# Mutating a nanobody at its interface with a phage tail protein

The surface that this nanobody covers on its target, a phage tail protein, is made of strands and loops. Aromatic and aliphatic side chains lie among glutamates on the strands, while the loops contribute phenylalanines, prolines and small polar residues. All structures and binding effects described here come from calculation rather than experiment.

Target sequence, possibly a single domain: MTPASYVRSILVNKISQLPNLSAEHIHAFFVGNDLTNTDPILVITELPDYSQDYGNSRPVSVKKQVQIEFYYPKDYQEDMSAIEQAVKDLLLANDLYCNSDAGHVLTPDTQNIENTLKFIYTKEEI

Starting nanobody: QVKLEESGGGLVQAGGSLRLSCAASGRTSSIRYMGWFRQTPGKERELVAAINLRIGSTHYADSVKGRFTISRDNAKSTVYLQMNSLKPEDTAVYYCAAASPSEYKTYWGPGTQVTVSS

Backbone model:
């Protein structure tokens, strides 16, 4: 399972713990026909491996890195930080930790708020 | 608001190569993802390859890994699909897609036929 699909599966499996999020609005790699304008859209993509750990000159573990882009509807009124913290807490419970939080940015073209979180986890190679 | 223009489809023998191009024009500033989907009659459209335009991250369906490469030309909002070692099972209509989550919209090209003869 790819890192992005793995992270999506964690979120979807526990979707009831995530305020204001729905499984159909959480995507890996690409957003197809998601026409919601009332709920946040999350897109999970992969970043280059963060590091590799070696034993006896052989890789034994790899730190995988993923990015989650949050796209909020125009004029969104719910607590975005609470949504993002729930995601951080759920992923932390699965040994993925947030190492970057870009902060909320208003996009001038569409007047939507976006944020990007980055997560790292260790994958054993054996 | 966004127009997708595809090119490069056609007929090729198994083992051959094709290069698809998709140019996006219009109001492209909110496009964050571009990719290629394919569809055979009676089946759902499937993702073949995708690129995150902000960070350059790529993804491929397992059936095409190592044979297909998605790439981009940032100056023209154009993406390419280099298809090598083609197999008869790659025969499908290939669609370019460009997604703007901020607009709640995915734009689709008209599709181009790729036919791989055995």
């Amino acid at each position: 399972m790819t890192p992005a699909s793995y992270v999506r599966s964690i979120l979807v499996n526990k979707i009831s713990q995530l305020p204001n999020l729905s499984a159909e609005h959480i995507h890996a790699f690409f957003v197809g026909n998601d026409l919601t304008n009332t709920d946040p859209i999350l897109v999970i993509t992969e970043l280059p491996d963060y590091s590799q750990d070696y034993g006896n000159s052989r890789p034994v573990s790899v730190k995988k890195q993923v990015q989650i882009e949050f796209y909020y509807p125009k004029d969104y009124q719910e607590d975005m930080s609470a949504i993002e913290q729930a995601v951080k807490d759920l992923l932390l419970a699965n040994d993925l930790y947030c190492n970057s939080d870009a902060g909320h940015v208003l996009t001038p073209d569409t007047q939507n708020i976006e944020n990007t979180l980055k997560f790292i986890y260790t994958k054993e190679e054996i | 608001q966004v127009k997708l223009e595809e090119s490069g489809g056609g007929l090729v023998q198994a083992g051959g190569s094709l290069r698809l191009s998709c140019a996006a024009s219009g109001r492209t500033s909110s496009i964050r993802y571009m990719g290629w989907f394919r569809q055979t009659p009676g089946k759902e459209r499937e993702l073949v390859a995708a690129i995150n335009l902000r960070i350059g991250s790529t993804h491929y369906a397992d059936s095409v890994k190592g044979r297909f490469t998605i790439s981009r030309d940032n100056a023209k909002s154009t993406v390419y699909l280099q298809m090598n070692s083609l197999k008869p099972e790659d025969t499908a209509v290939y669609y370019c897609a460009a997604a703007s989550p901020s607009e709640y919209k995915t734009y689709w090209g008209p599709g181009t036929q790729v036919t791989v003869s055995s």

Numbering is sequential along each chain and follows no antibody scheme. In the starting model, the binder's Tyr33, Phe37, Ala50, Ala97 and Ala99 gather around target Phe30. Binder Arg32 and Arg54 form salt bridges with target Glu114, and Arg54 also pairs with Glu69. Each trial mutates the best design so far.

## Trial 1: Y104L

Relative to the starting design, Y104L makes the nanobody a poorer predicted binder. In CDR3, Tyr104 rests against target Thr36, Asn37, Ile41 and Pro73. Leucine keeps Asn37 and Ile41 but gives up the others, and a new contact between binder Pro101 and target Val31 does not compensate. The smaller side chain probably covers this patch less well in the starting loop.

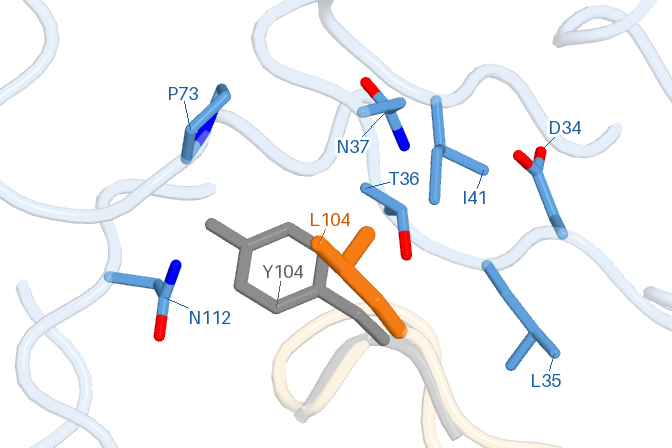
Y104L near target Thr36, Asn37, Ile41 and Pro73, with the old side chain gray, the new one orange and target residues blue. Each close-up shows one of several predicted models, with close polar atoms joined by dashes; the text counts only contacts that most of the models share.

## Trial 2: Y104I

For predicted binding, Y104I is harmful. Isoleucine lies along target Leu35, Thr36 and Asn37, losing the tyrosine's contacts with Ile41 and Pro73. Branching close to the backbone may keep it from reaching that nonpolar pair. The starting design is retained.

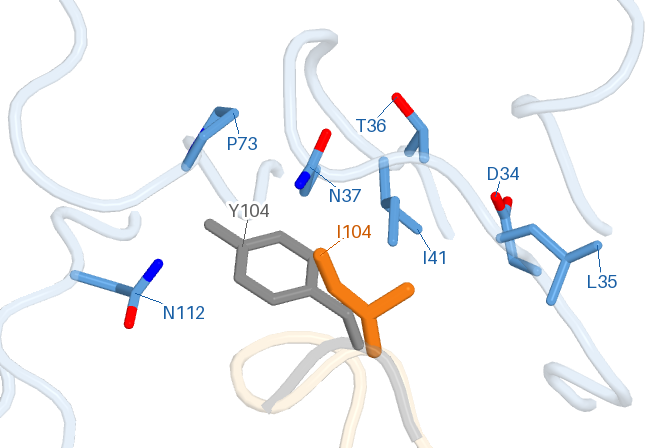
Y104I near target Leu35, Thr36, Asn37, Ile41 and Pro73.

## Trial 3: S29Q, S102D and Y104I

With S29Q, S102D and Y104I, the binder is predicted to underperform the starting design by a wide margin. Originally, Ser29 in CDR1 hydrogen-bonds to target Asp109, and Ser102 in CDR3 touches target Thr110 and Asn112. The variant cannot be placed reliably, so its contacts are unknown. Y104I is unfavorable alone, but its share of this larger loss is unclear.

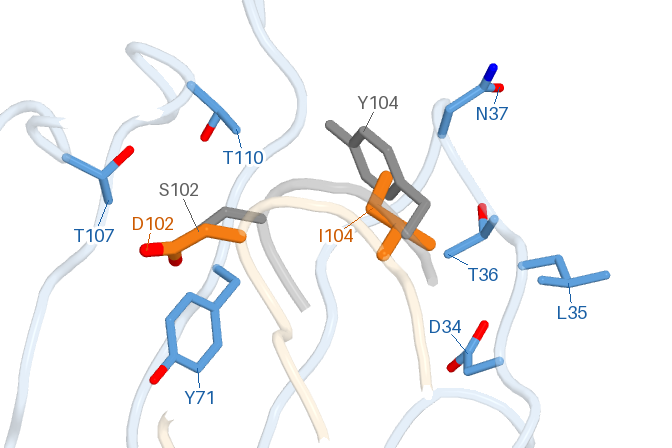
Y104I and S102D near target Thr36, Asn37, Thr107 and Thr110.

## Trial 4: R32W and P101I

The expected effect of R32W with P101I is much weaker binding. Arg32 in CDR1 and Pro101 in CDR3 both lean on target Tyr71, and the variant has no dependable bound model. Tryptophan cannot replace the arginine's salt bridge to target Glu114, and isoleucine lifts proline's restraint on the backbone. Either could contribute.

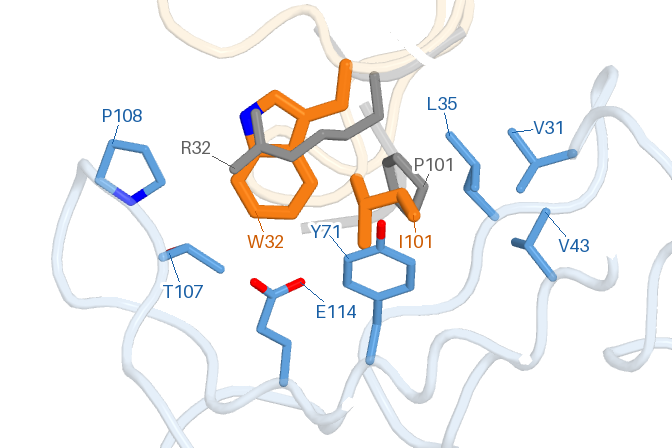
R32W and P101I near target Val31, Tyr71, Thr107 and Glu114.

## Trial 5: Y33R

Y33R seems, in the model, to hurt binding severely. Tyr33 in CDR1 lies against target Phe30, Val43 and Tyr71 and hydrogen-bonds to Glu69. With arginine there, no convincing complex emerges. Although arginine could in principle pair with the glutamate, a flexible, charged chain is probably a poor substitute for a ring among these largely nonpolar neighbors.

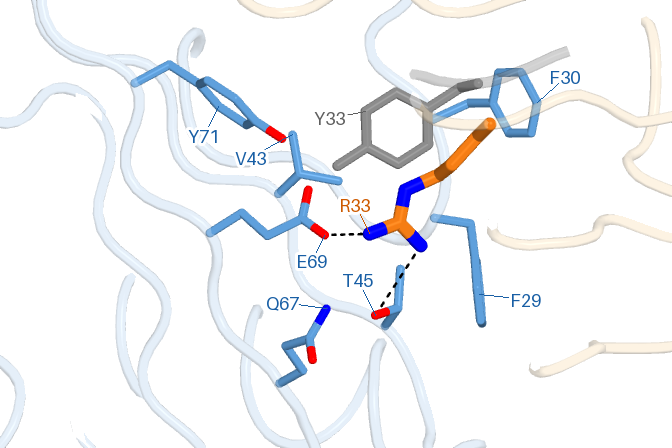
Y33R near target Phe30, Val43, Glu69 and Tyr71.

## Trial 6: A99F, S102D and Y104L

Incorporating A99F, S102D and Y104L into CDR3 is expected to boost affinity. Where Ala99 touches target Phe30 and Val31, phenylalanine spans Val31 and Tyr71. Asp102 hydrogen-bonds to target Thr107 and the backbone of Asp109, Thr110 and Gln111. A carboxylate suits such a loop of donors, which may offset the like charge of Asp109. Leu104 now meets target Ile41, Tyr71, Pro73 and Asn112.

CDR1 adjusts too. Binder Arg27 pairs with target Asp109 as Ser29 lets go, Arg32 gains polar bonds to target Glu69 and Tyr71, and both Arg32 and Tyr33 lose their packing against Tyr71. No single mutation can be credited, but since Y104L is unfavorable alone, its value appears to depend on its neighbors. All three are carried forward.

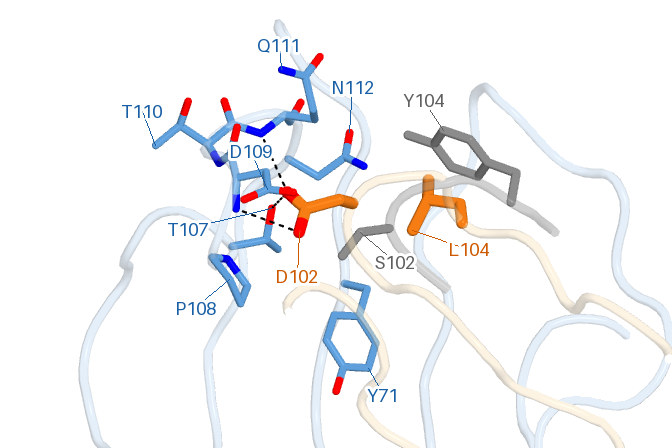
Y104L and S102D near target Tyr71 and the stretch from Thr107 to Asn112.

## Trial 7: R54K and S57D

Relative to the best design so far, R54K with S57D gives a poorer predicted binder. In CDR2, Arg54 bridges target Glu69 and Glu114 and hydrogen-bonds to Thr116, whereas lysine holds no lasting contact. Asp57 loses the serine's hydrogen bond to the backbone of target Glu46 and only grazes that region. Binder Thr106 also leaves target Phe30. Lysine's shorter reach and an added negative charge near a glutamate are both plausible causes, and neither mutation is kept.

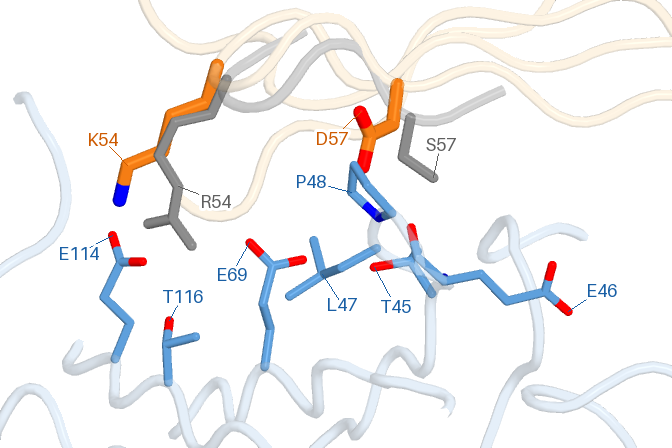
R54K and S57D near target Glu46, Glu69, Glu114 and Thr116.

## Trial 8: S57N, F99M and T106S

For modelled binding, the combination of S57N, F99M and T106S is very harmful. It alters the serine bonded to target Glu46, removes the ring between target Val31 and Tyr71, and trims a methyl group from the threonine against target Phe30 and Gly32. These seem mild substitutions, but the resulting complex is too uncertain to show which matters.

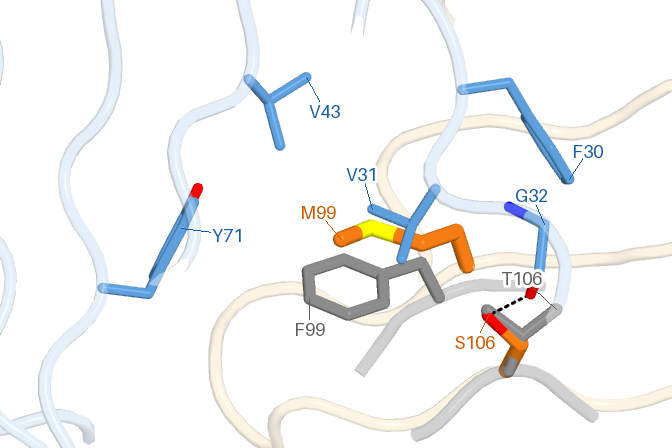
F99M and T106S near target Phe30, Val31, Gly32 and Tyr71.

## Trial 9: I55V

With I55V, the binder underperforms the best design so far in the prediction. Ile55 in CDR2 only skims target Thr45, Glu46, Leu47 and Gln67, while the shorter valine settles against Leu47. The contacts do not explain the loss, and isoleucine stays.

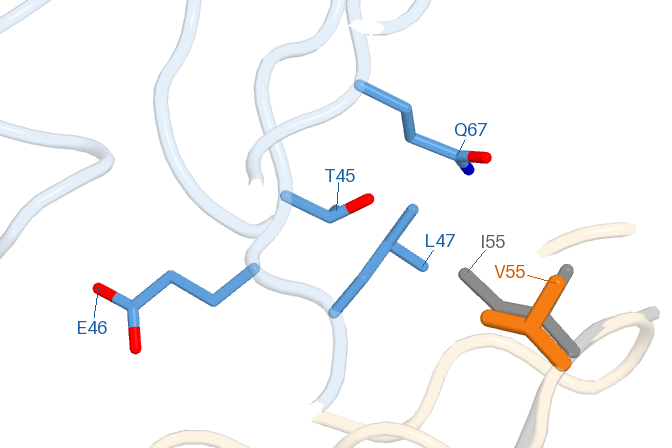
I55V near target Thr45, Glu46, Leu47 and Gln67.

## Trial 10: N52A and P101G

The predicted effect of N52A with P101G is stronger binding. Asn52 in CDR2 has by now lost its initial hydrogen bond to target Glu69, so alanine sacrifices little. Gly101 gives up the proline's packing against target Tyr71 and Thr107 and its backbone bond to Asn112. Binder Ser29 and Ser30 reach target Pro108, Arg32 trades its bonds to target Glu69 and Tyr71 for packing against the Tyr71 ring, and Leu104 leaves target Asn112.

The smaller residues may let the loops settle better, although the contacts offer no clear explanation. Both mutations are kept, their separate effects unknown.

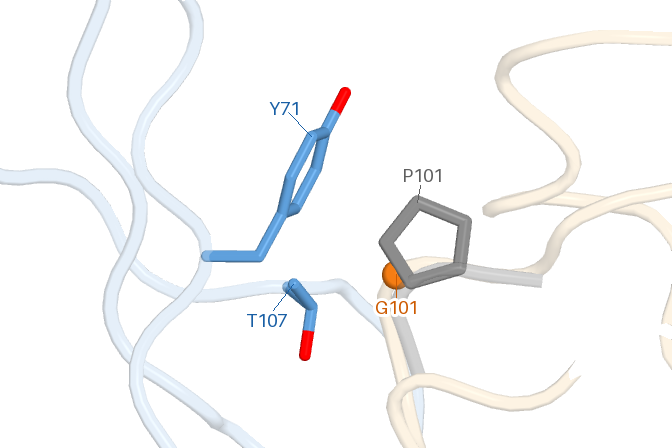
P101G near target Tyr71 and Thr107.

## Trial 11: G35M

G35M seems to help binding in the model. Gly35, at the end of CDR1, hardly reaches target Phe30, whereas methionine lies against both Phe30 and Val31. Its flexible, nonpolar chain probably fills space that glycine leaves empty. Binder Phe37, Arg54 and Ile55 gain contacts with target Gly32, Tyr71 and Gln67, respectively. Binder Ser29 and Ser30 release target Pro108, and Tyr33 loses the contact with Tyr71 that it had regained. Met35 is carried forward.

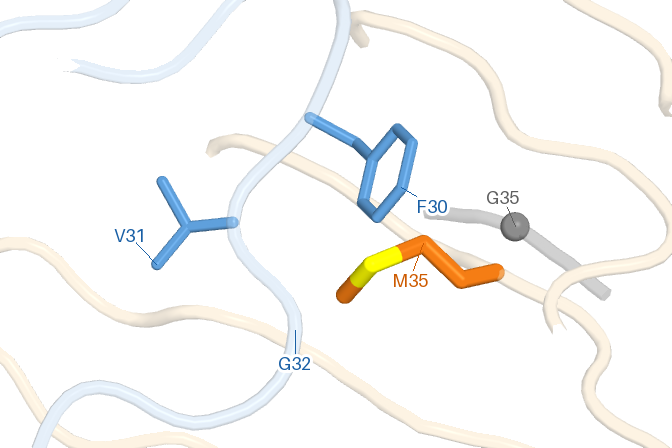
G35M near target Phe30, Val31 and Gly32.

## Trial 12: Y33F, M35L and G101L

Incorporating Y33F, M35L and G101L is expected to reduce affinity sharply. Phe33 lacks the hydroxyl that bonds to target Glu69, Leu35 is shorter and more branched than the methionine against target Phe30 and Val31, and Leu101 adds bulk near target Tyr71. With no trustworthy model of the complex, a lost bond, poor fit and crowding all remain possible causes.

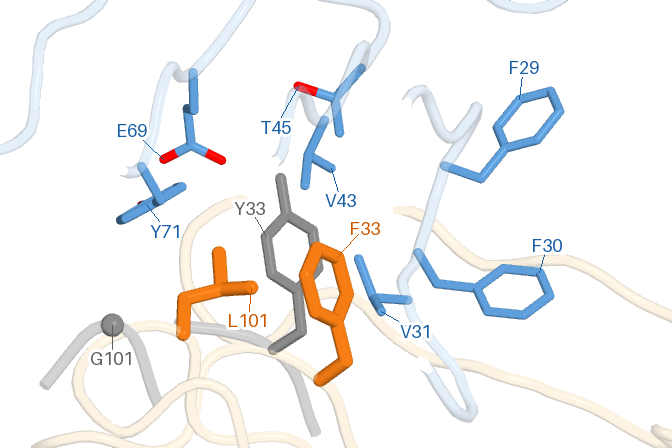
Y33F and G101L near target Phe30, Val43, Glu69 and Tyr71.

## Trial 13: R27Y, R32N and L104E

Relative to the best design so far, R27Y, R32N and L104E together make a far poorer predicted binder. Arg27 in CDR1 touches target Asp109, Arg32 pairs with target Glu114, and Leu104 sits against target Ile41, Tyr71, Tyr72 and Pro73. The variant's placement is uncertain. Removing positive charge near acidic residues and putting a carboxylate into a nonpolar patch could each be costly.

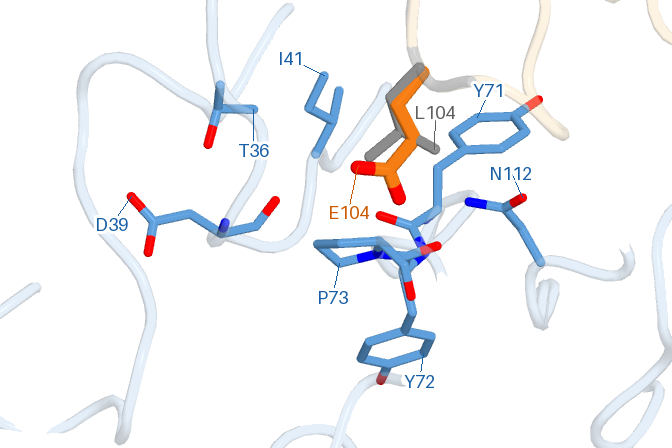
L104E near target Ile41, Tyr71, Tyr72 and Pro73, with the variant laid onto the earlier design's pose.

## Trial 14: F99N, D102M and T106Y

For predicted binding, F99N with D102M and T106Y is highly damaging. Asparagine replaces the ring against target Val31, Ile41 and Tyr71. Methionine cannot reproduce the aspartate's hydrogen bonds to target Thr107, Asp109 and Thr110, and tyrosine may be too large where Thr106 bonds to the backbone of target Gly32. No reliable bound structure is available to separate these possibilities.

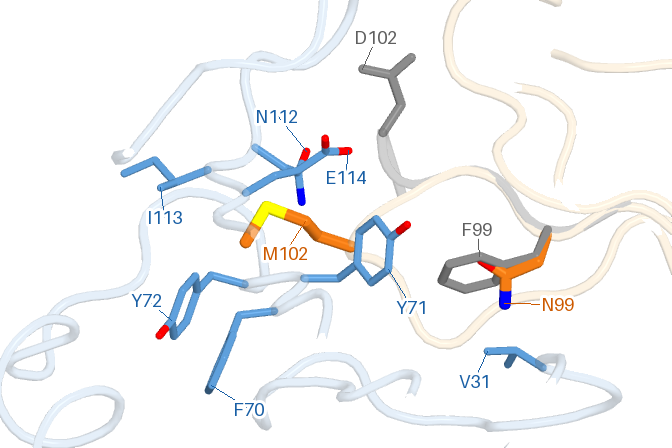
D102M and F99N near target Val31, Tyr71, Asn112 and Glu114, with the variant laid onto the earlier design's pose.

## Trial 15: S30T, R32L and L104F

With S30T, R32L and L104F, the binder is computed to fall far short of the best design so far. Ser30 in CDR1 only brushes target Thr107 and Pro108. Leu32 cannot form a salt bridge to target Glu114, and Phe104 restores a ring at the target's Ile41 and Pro73 patch. The variant again lacks a credible pose. Every replacement of Arg32 accompanies a large loss, which suggests that it matters, but none is tested alone.

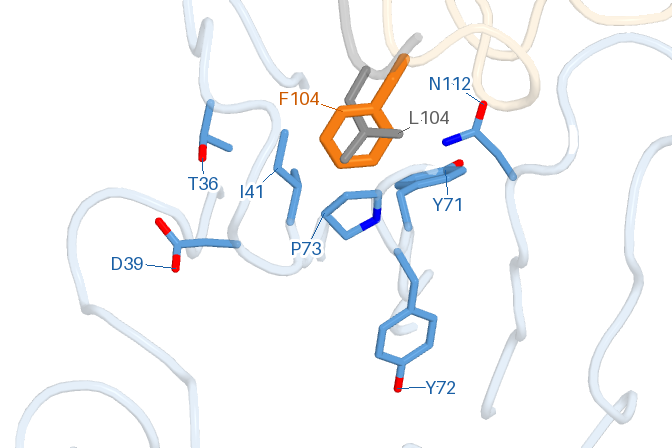
L104F near target Ile41, Tyr71, Tyr72 and Pro73.

## The resulting design and what the target favors

The best design overall comes from trial 11 and carries G35M, N52A, A99F, P101G, S102D and Y104L. It is predicted to bind far better than the starting nanobody, and its interface is modelled with confidence.

Final nanobody: QVKLEESGGGLVQAGGSLRLSCAASGRTSSIRYMMWFRQTPGKERELVAAIALRIGSTHYADSVKGRFTISRDNAKSTVYLQMNSLKPEDTAVYYCAAFSGDELKTYWGPGTQVTVSS

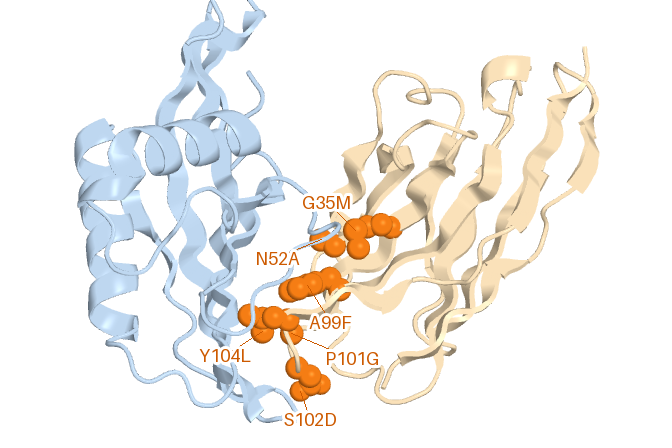
The final complex, with the target pale blue, the binder pale orange and the side chains that differ from the start as orange spheres.

The predictions favor nonpolar cover over target Phe30, Val31, Ile41 and Tyr71, supplied by binder Tyr33, Met35, Phe99 and Leu104. Single mutations support tyrosine over arginine at binder position 33, methionine over glycine at 35 and isoleucine over valine at 55. Leucine at 104 is favored only with Phe99 and Asp102 alongside it.

Polar contacts complete the interface, although their evidence comes from combined mutations. The models favor arginines at binder positions 32 and 54 facing target Glu114 and Glu69, aspartate at 102 to accept hydrogen bonds from the target loop around Thr110, and Ser57 and Thr106 near the target backbone. Small residues at 52 and 101 are favored as a pair. The changes to avoid, on these predictions, are replacing those arginines, introducing charge into the nonpolar patches, removing the ring at 99 and placing bulky side chains at 101.